This note follows a series of nanobody designs against a YcfA family protein; the target chain modelled may be only one domain of it. Residues of both proteins are numbered sequentially along the chains shown.

Target sequence: MTKLPNLSGHELARALRRLGYEEDHRTGSHIILRQAASPHRRLTVPDHKEIAKGTLRAVIRQAGLTVEELLGLLE

Starting nanobody sequence: QVQLQESGGGLVQPGGSLRLSCAASGTTIIGSILGWYRQAPGKERELVASIRSLGATTYAESVEGRFTISRDNVKNTLYLQMNSLKPEDTAMYYCRDIITESWGQGTQVTVSS

Folding the sequences together gives this model.
Amino acid sequence: MTKLPNLSGHELARALRRLGYEEDHRTGSHIILRQAASPHRRLTVPDHKEIAKGTLRAVIRQAGLTVEELLGLLE
Amino acid sequence: QVQLQESGGGLVQPGGSLRLSCAASGTTIIGSILGWYRQAPGKERELVASIRSLGATTYAESVEGRFTISRDNVKNTLYLQMNSLKPEDTAMYYCRDIITESWGQGTQVTVSS
Repeated sequence: MTKLPNLSGHELARALRRLGYEEDHRTGSHIILRQAASPHRRLTVPDHKEIAKGTLRAVIRQAGLTVEELLGLLE
Repeated sequence: QVQLQESGGGLVQPGGSLRLSCAASGTTIIGSILGWYRQAPGKERELVASIRSLGATTYAESVEGRFTISRDNVKNTLYLQMNSLKPEDTAMYYCRDIITESWGQGTQVTVSS
């Protein structure tokens, strides 16, 4: 079982940029990302120093990623 | 070391179809994020389609509804089915492993009457 990383909101947004997610706007302490390619998925990423693991798991699921894929994108 | 080799390009009339293949060697594509990119003369390389290991796909707006990306993990091969081809689809098409940032050599697709 691959463990979830300790990850900031900025680091997650940076990794997701490799999948074509770009910052659309911010609302409160959240970064709203939008995928440039169809179907233009949107993701909400907390702008925290360390994202709670439950939240990170939810974002990964919404992005259609495995933990292994996320780890590959962080390298 | 990952090696990617595209095939299936060629000359086709407008409205025609082609199926591109990308054979991977040196590693498995299981667990990776894969994509097809294309580059027309004088333009930058652009994403055409991508597919994640769990099957989620993306498509460029210009090809949505006409192209289908798929993968065969047993054959270690990525595919792009291209239907209703237009002259604007003329380009060199490249396979990419997005995780390793590896590129194939490219296969030319030319759509002309």

Every structure described here, and every gain, loss or absence of change, was a computational estimate and not a laboratory measurement.

The site on the target combined helical residues (Arg18, Leu19, Ala63, Glu68, Glu69, Leu71, Gly72, Leu73), the strand residue Gln35, and loop residues at 37-41, 64-66 and 75. It therefore offered nonpolar surface, basic groups at Arg18 and Arg41, and acidic groups at Glu68, Glu69 and Glu75. In the starting model, binder Ile33 and Ile99 lay against the helical surface, and binder Glu101 formed a salt bridge with target Arg18. In CDR2, Arg52, Ser53, Leu54, Thr57 and Tyr59 met the loops and Glu69, while framework residues Glu61 and Glu64 hydrogen-bonded to target His40 and Ser38. This nanobody was the first current lead.

The first design carried I99L, in CDR3. Its interaction with the target was predicted to be weaker than that of the current lead, which was kept. Ile99 had packed on target Gly72 and Leu73, and its backbone had hydrogen-bonded to Arg18. The new contacts could not be modelled reliably. Since leucine is equally nonpolar and similar in size, side-chain shape may have mattered here.

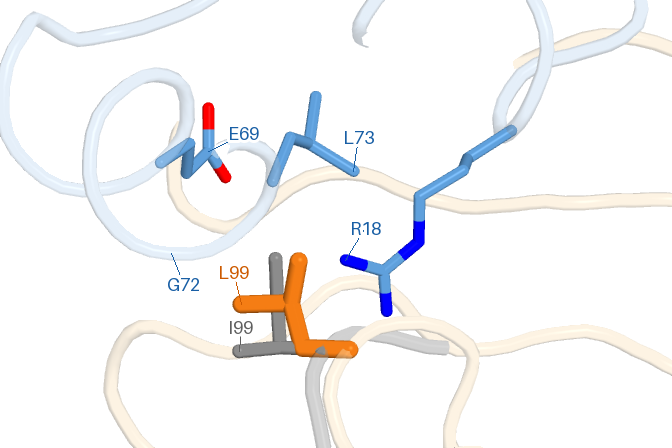
Close-up of I99L, with the old side chain gray, the new one orange and target residues Arg18, Glu69, Gly72 and Leu73 blue. Each close-up shows one of several predicted models, with close polar atoms joined by dashes; some don't hold up in repeat predictions, and the text doesn't count them.

The next design carried S53Y and Y59I, both in CDR2. It was probably a much weaker binder than the current lead, and was dropped. Ser53 had hydrogen-bonded to target Glu69 through both backbone and side chain, and Tyr59 had paired backbone to backbone with Ser38. No dependable pose was available for the pair. Tyrosine may have been too bulky for the place of Ser53, but the two effects could not be separated.

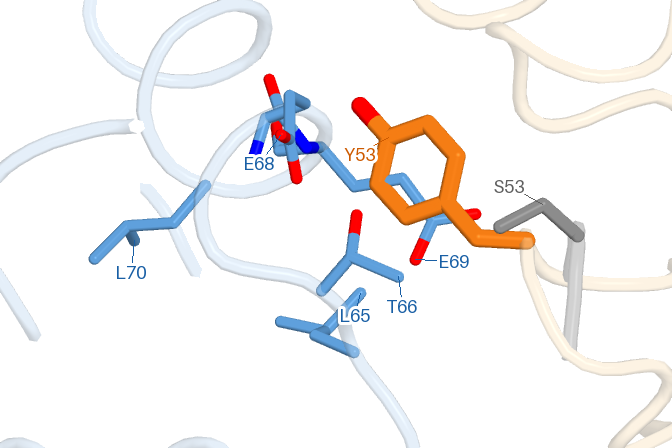
S53Y laid onto the earlier design's pose, with target residues Leu65, Thr66, Glu68, Glu69 and Leu70.

I33M in CDR1 and L54I in CDR2 were then tested together. The binder bearing them was predicted to stick to the target worse than the current lead, which stayed in place. Ile33 had packed on target Leu19, Glu69 and Leu73, and Leu54 on Thr66. Both replacements were nonpolar, so a change in side-chain shape may have disturbed the packing, though the model could not show how or at which position.

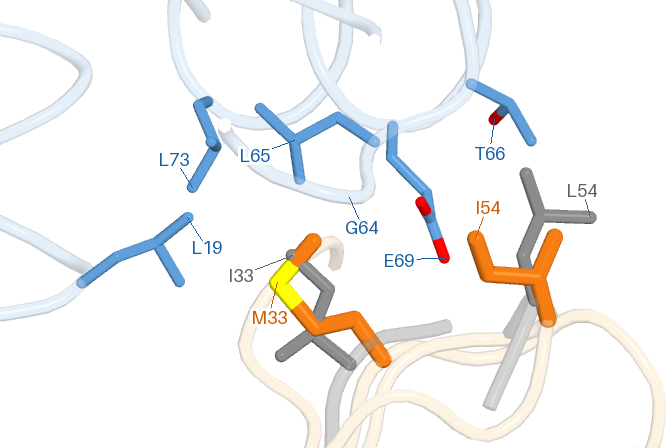
Close-up of I33M and L54I, with target residues Leu19, Gly64, Leu65, Thr66, Glu69 and Leu73.

The CDR2 mutations R52N, S53H and T57L came next. Together, their predicted effect on binding was strongly downward, and none was retained. Arg52 had hydrogen-bonded to the backbone of target Ala63 and packed on Gly64 and Leu65, despite lying near the like-charged Arg41. Ser53 had held Glu69, and the backbone of Thr57 had bonded to Arg41. The replacement contacts were uncertain; the larger histidine may have fitted poorly at position 53, but the loss belonged to the trio.

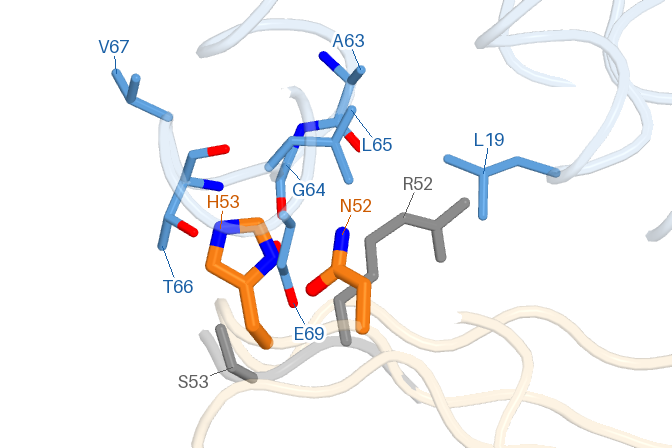
S53H and R52N laid onto the earlier design's pose, with target residues Leu19, Ala63, Gly64, Leu65, Thr66, Val67 and Glu69.

E101V changed a single CDR3 residue. Against the current lead, it was predicted to leave a poorer binder, and it was set aside. Glu101 had formed a salt bridge with target Arg18. Valine has no charge and could not form one, which probably accounts for the loss even though the new pose was unclear.

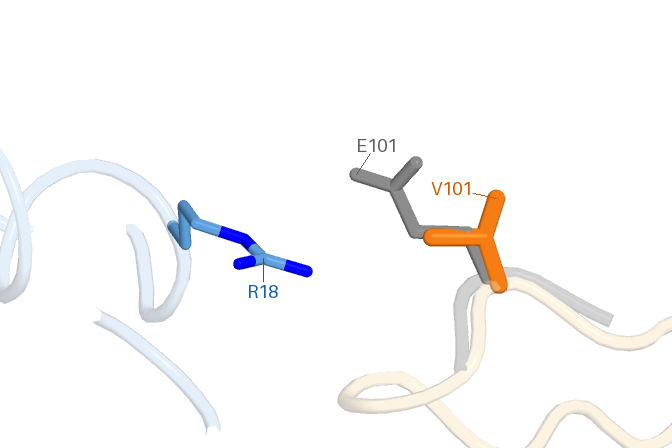
Close-up of E101V, with target residue Arg18.

S32Y in CDR1, T58R in CDR2 and I98A in CDR3 were combined in the next design. Its interaction with the target was predicted to be much weaker than that of the current lead, which remained. Ser32 had only grazed target Glu69, Thr58 had lain lightly along residues 35, 37-39 and 41, and the backbone of Ile98 had bonded to Arg18. No trustworthy new contacts emerged. Arginine at position 58 may have been repelled by nearby Arg41, but no single mutation could be blamed.

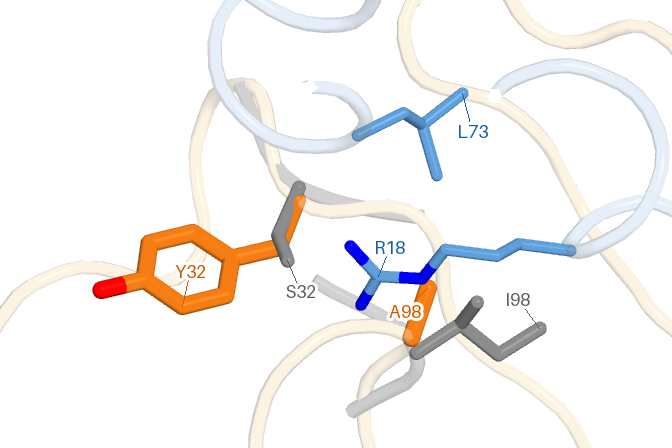
S32Y and I98A laid onto the earlier design's pose, with target residues Arg18 and Leu73.

G31L, R52K and I99F followed, one in each CDR. This binder was probably weaker than the current lead, and it was not carried forward. Gly31 had made slight contact with target Glu69, while Arg52 and Ile99 had the contacts already described. Lysine kept the positive charge near Arg41, so that mismatch would have persisted; the modelled pose was too uncertain to divide the loss among the three.

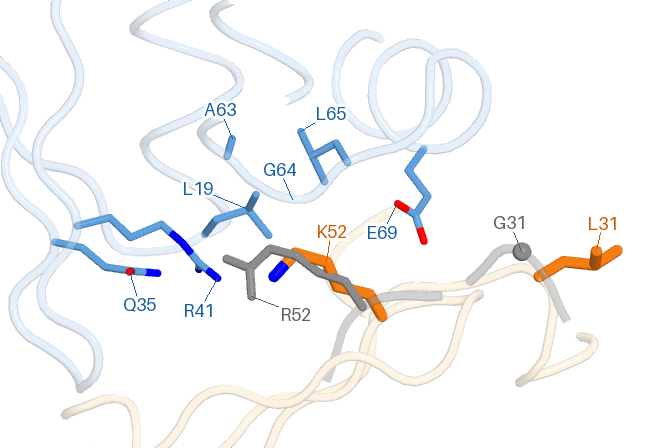
Close-up of R52K and G31L, with target residues Leu19, Gln35, Arg41, Ala63, Gly64, Leu65 and Glu69.

T58Y was tested alone in CDR2. The binder bearing it was predicted to stick to the target worse than the current lead, so Thr58 stayed. Thr58 had touched target Gln35, Ala37, Ser38, Pro39 and Arg41 only lightly. The larger aromatic ring may have been hard to accommodate there, although its contacts were not confidently resolved.

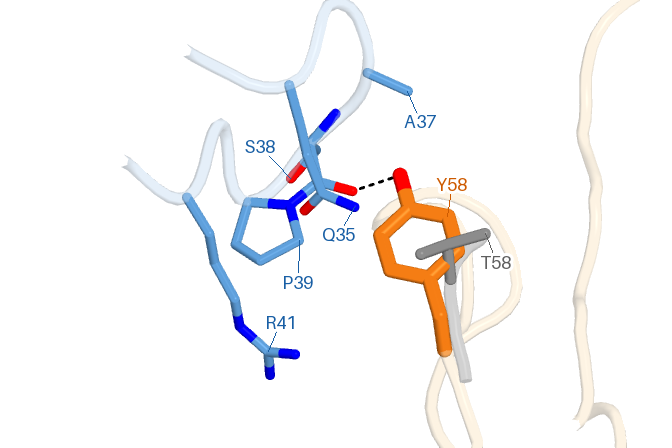
Close-up of T58Y, with target residues Gln35, Ala37, Ser38, Pro39 and Arg41.

S53Y was next tried without Y59I. The predicted direction of binding was downward, and Ser53 was kept. Its two hydrogen bonds to target Glu69 had no reliably modelled replacement. Tyrosine's bulk was again a plausible cause. The drop was smaller than for S53Y with Y59I, which suggests that changing Tyr59 added to the harm.

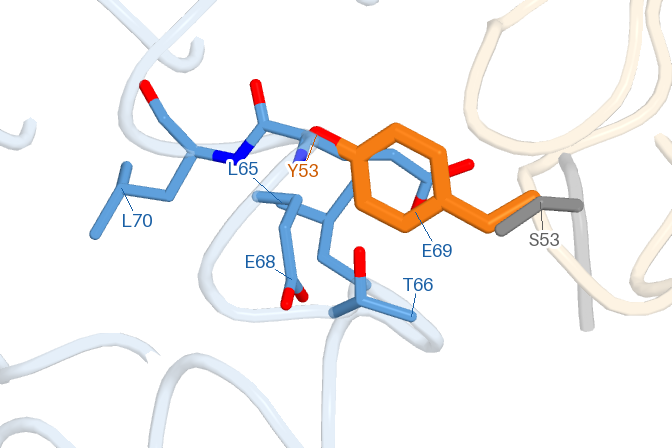
S53Y alone, laid onto the earlier design's pose, with target residues Leu65, Thr66, Glu68, Glu69 and Leu70.

S32N altered one CDR1 residue. Against the current lead, it was predicted to leave a better binder, and it became the new lead. Asn32, like Ser32, only brushed target Glu69, and Ile99 no longer packed on Leu73. The listed contacts therefore did not explain the gain.

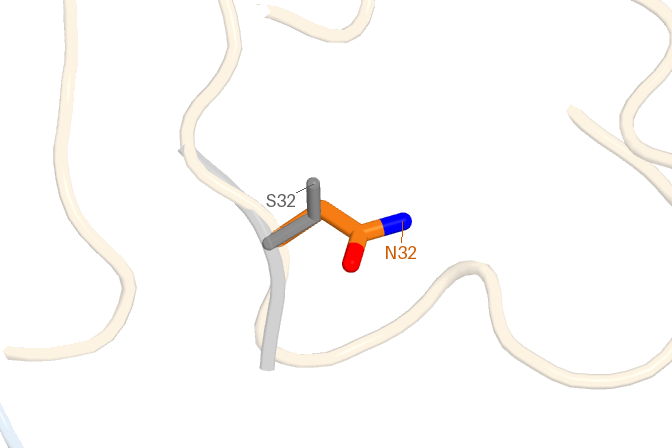
Close-up of S32N, with no target residue close enough to be drawn.

T57A was then made in CDR2 of the Asn32 binder. Its interaction with the target was predicted to be weaker than that of the current lead, and Thr57 was retained. The backbone bond from position 57 to target Arg41 survived, and Ile99 regained its packing on Leu73. Nothing in these contacts accounted for the decline.

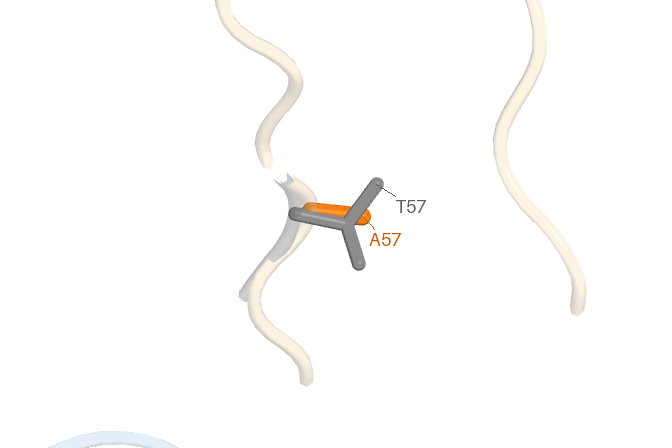
Close-up of T57A, with no target residue close enough to be drawn.

N32M in CDR1 was paired with L54F in CDR2. This binder was probably much weaker than the current lead, which was unchanged. Asn32 had lain near target Glu69, and Leu54 had packed on Thr66. Methionine would have put a nonpolar side chain near an acidic one, a possible disadvantage, but the pose was unclear and the larger phenylalanine may have contributed as well.

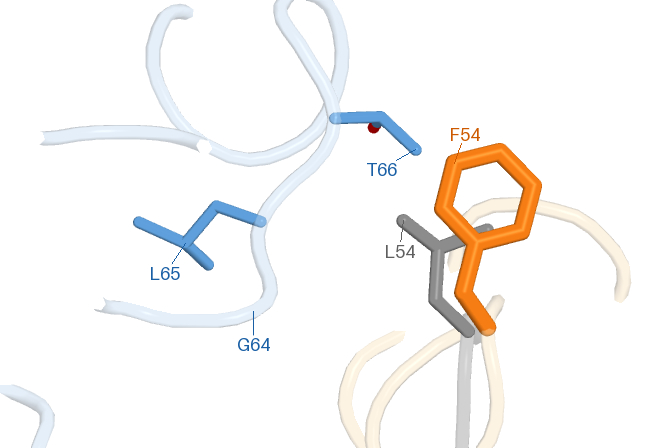
Close-up of L54F, with target residues Gly64, Leu65 and Thr66.

I30H changed another CDR1 residue. The binder bearing it was predicted to stick to the target better than the current lead, and it took over that role. Ile30 had made no steady contact with the target. His30 packed on target Leu71 and Gly72 and hydrogen-bonded to Glu75, although Glu61 stopped packing on His40. The new polar contact with Glu75 probably helped.

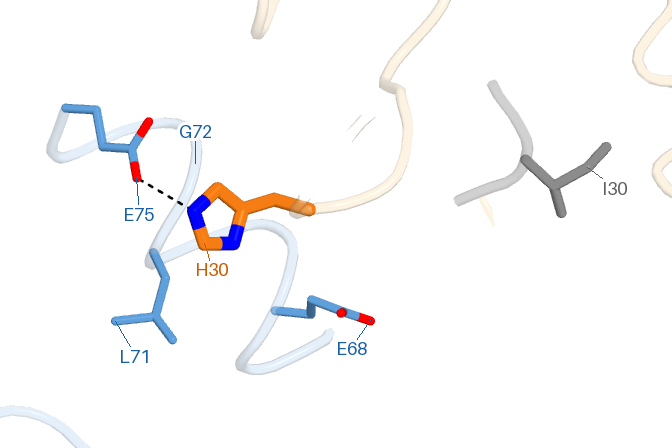
I30H, with the old binder laid onto the new pose and target residues Glu68, Leu71, Gly72 and Glu75.

T58I returned to CDR2 as a single mutation. The predicted direction of binding was downward, and the current lead stood. Ile58 packed on target Gln35 and Ala37, where Thr58 had made only light contact. Arg52, however, moved away from Arg41, lost its hydrogen bond to the backbone of Ala63 and exchanged packing on Leu65 for Leu19 and Gly64; Leu54 also gained Gly64. The lost hydrogen bond may have outweighed the added nonpolar contact.

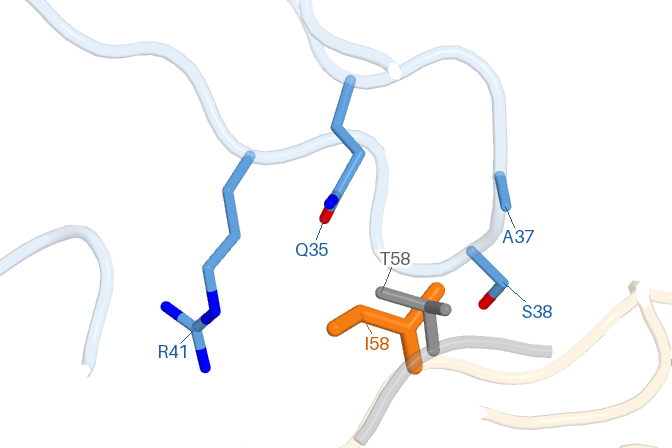
Close-up of T58I, with target residues Gln35, Ala37, Ser38 and Arg41.

H30Y, S53H and I98D changed one residue in each CDR. Against the current lead, they were predicted to leave a far poorer binder, and all three were dropped. At stake were the contacts of His30 with target Leu71, Gly72 and Glu75, those of Ser53 with Glu69, and the backbone bond from Ile98 to Arg18. No firm replacements were modelled. Histidine's greater size may have been unfavorable at position 53, but the combination hid each mutation's share.

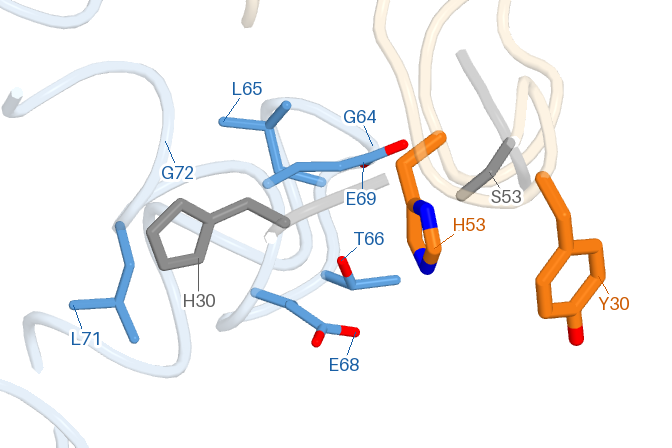
H30Y and S53H laid onto the earlier design's pose, with target residues Gly64, Leu65, Thr66, Glu68, Glu69, Leu71 and Gly72.

N32R in CDR1 and T58H in CDR2 were tested together. Their interaction with the target was predicted to be much weaker than that of the current lead, which was kept. Asn32 had skimmed target Glu69, and Thr58 had lightly touched Gln35, Ala37, Ser38 and Arg41. Opposite charge might have been expected to favor arginine near Glu69, so the contacts gave no clear reason for the loss.

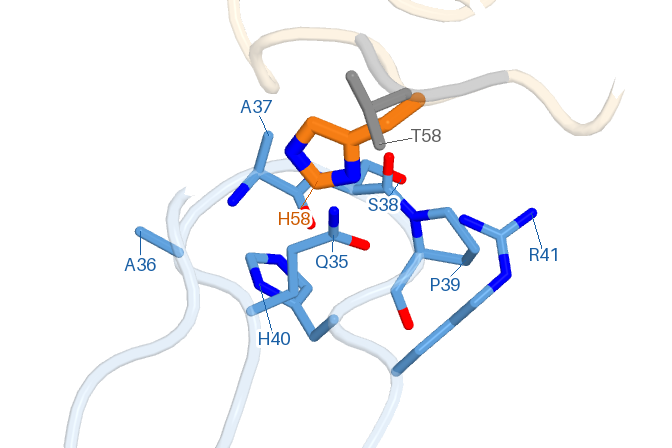
T58H laid onto the earlier design's pose, with target residues Gln35, Ala36, Ala37, Ser38, Pro39, His40 and Arg41.

I29Y in CDR1 was combined with R52T and T58I in CDR2. This binder was probably stronger than the current lead, and replaced it. Position 29 lost its faint contact with target Glu68. Thr52 hydrogen-bonded to the backbone of Gly64 and packed on Gly64 and Leu65, Ile58 packed on Gln35, Ala37 and Ser38, and Leu54 gained Gly64 and Leu65. Removing Arg52's positive charge from near Arg41 may have helped. T58I alone had lowered the prediction, so the gain depended on its partners.

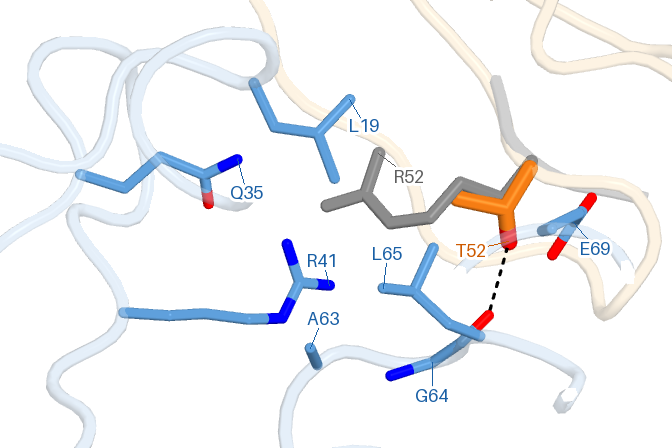
Close-up of R52T, with target residues Leu19, Gln35, Arg41, Ala63, Gly64, Leu65 and Glu69.

T57A and I58Q were then introduced side by side in CDR2. The binder bearing both was predicted to stick to the target better than the current lead, and it became the lead. Ala57 kept the backbone bond to target Arg41. Gln58 hydrogen-bonded to Gln35 and to the backbone of Leu19, and still packed on Gln35 and Ala37, though not on Ser38. These polar contacts probably contributed, but the mutations were not separated in this background.

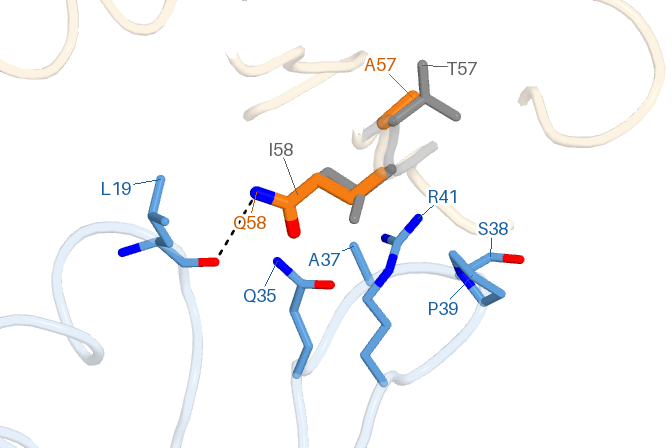
Close-up of I58Q and T57A, with target residues Leu19, Gln35, Ala37, Ser38, Pro39 and Arg41.

L54R and Q58A in CDR2 were joined by T100S in CDR3. Their combined predicted effect on binding was downward, and the current lead was retained. Arg54 kept its packing on target Gly64, Leu65 and Thr66 and added a hydrogen bond to the backbone of Leu65, while Ile33 gained Leu65. Residue 100 made no steady contact before or after. Ala58 lost both of Gln58's hydrogen bonds and made only light contact, a likely but unisolated cause.

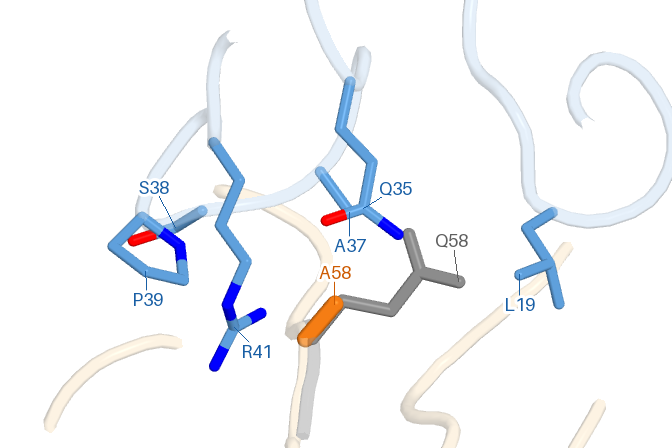
Close-up of Q58A, with target residues Leu19, Gln35, Ala37, Ser38, Pro39 and Arg41.

The best design overall was therefore the one that introduced T57A and I58Q. Relative to the starting nanobody, it carried I29Y, I30H, S32N, R52T, T57A and T58Q, and was predicted to bind far better.

Final nanobody sequence: QVQLQESGGGLVQPGGSLRLSCAASGTTYHGNILGWYRQAPGKERELVASITSLGAAQYAESVEGRFTISRDNVKNTLYLQMNSLKPEDTAMYYCRDIITESWGQGTQVTVSS

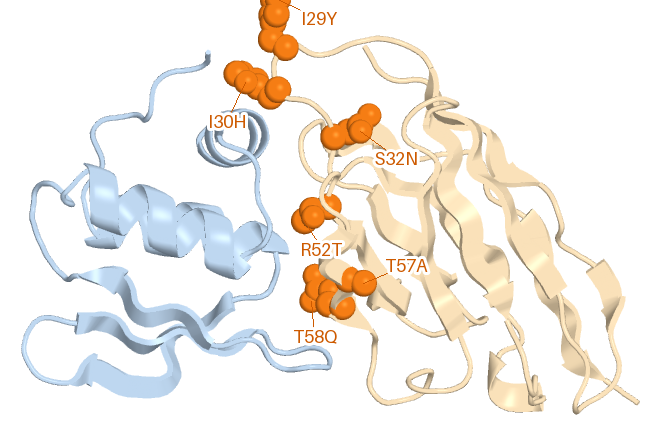
The whole final complex, with the target pale blue, the binder pale orange and the side chains that differ from the start shown as orange spheres.

Taken together, the predictions favored a binder that matched each part of this target with a different kind of side chain. At position 101, an acidic residue suited target Arg18, and losing its charge was unfavorable. At position 53, small, polar serine suited Glu69; tyrosine was worse alone, and histidine appeared only in losing combinations. Position 30 favored histidine, which reached Leu71, Gly72 and Glu75.

Position 58 favored glutamine, which combined hydrogen bonds to Gln35 and the Leu19 backbone with packing on Ala37. Tyrosine there was unfavorable, and isoleucine helped only alongside other mutations. At position 52, threonine avoided placing a positive charge near Arg41 and bonded to the Gly64 backbone, although its benefit was never isolated. Isoleucine at 99 was preferred to leucine, and the original Ile33 and Leu54 remained the safer nonpolar choices, as their replacements were tested only in losing combinations.

Some preferences remained unexplained. Asparagine at 32 helped without a clear new contact, and alanine at 57 was unfavorable alone but accepted beside Gln58. Backbone contacts from 57, 59 and 98 also deserve protection, because a mutation might disturb them even when the side chain is not the bonding group. Above all, the predictions advised against bulk at position 53, loss of the acid at 101, and added positive charge near Arg41.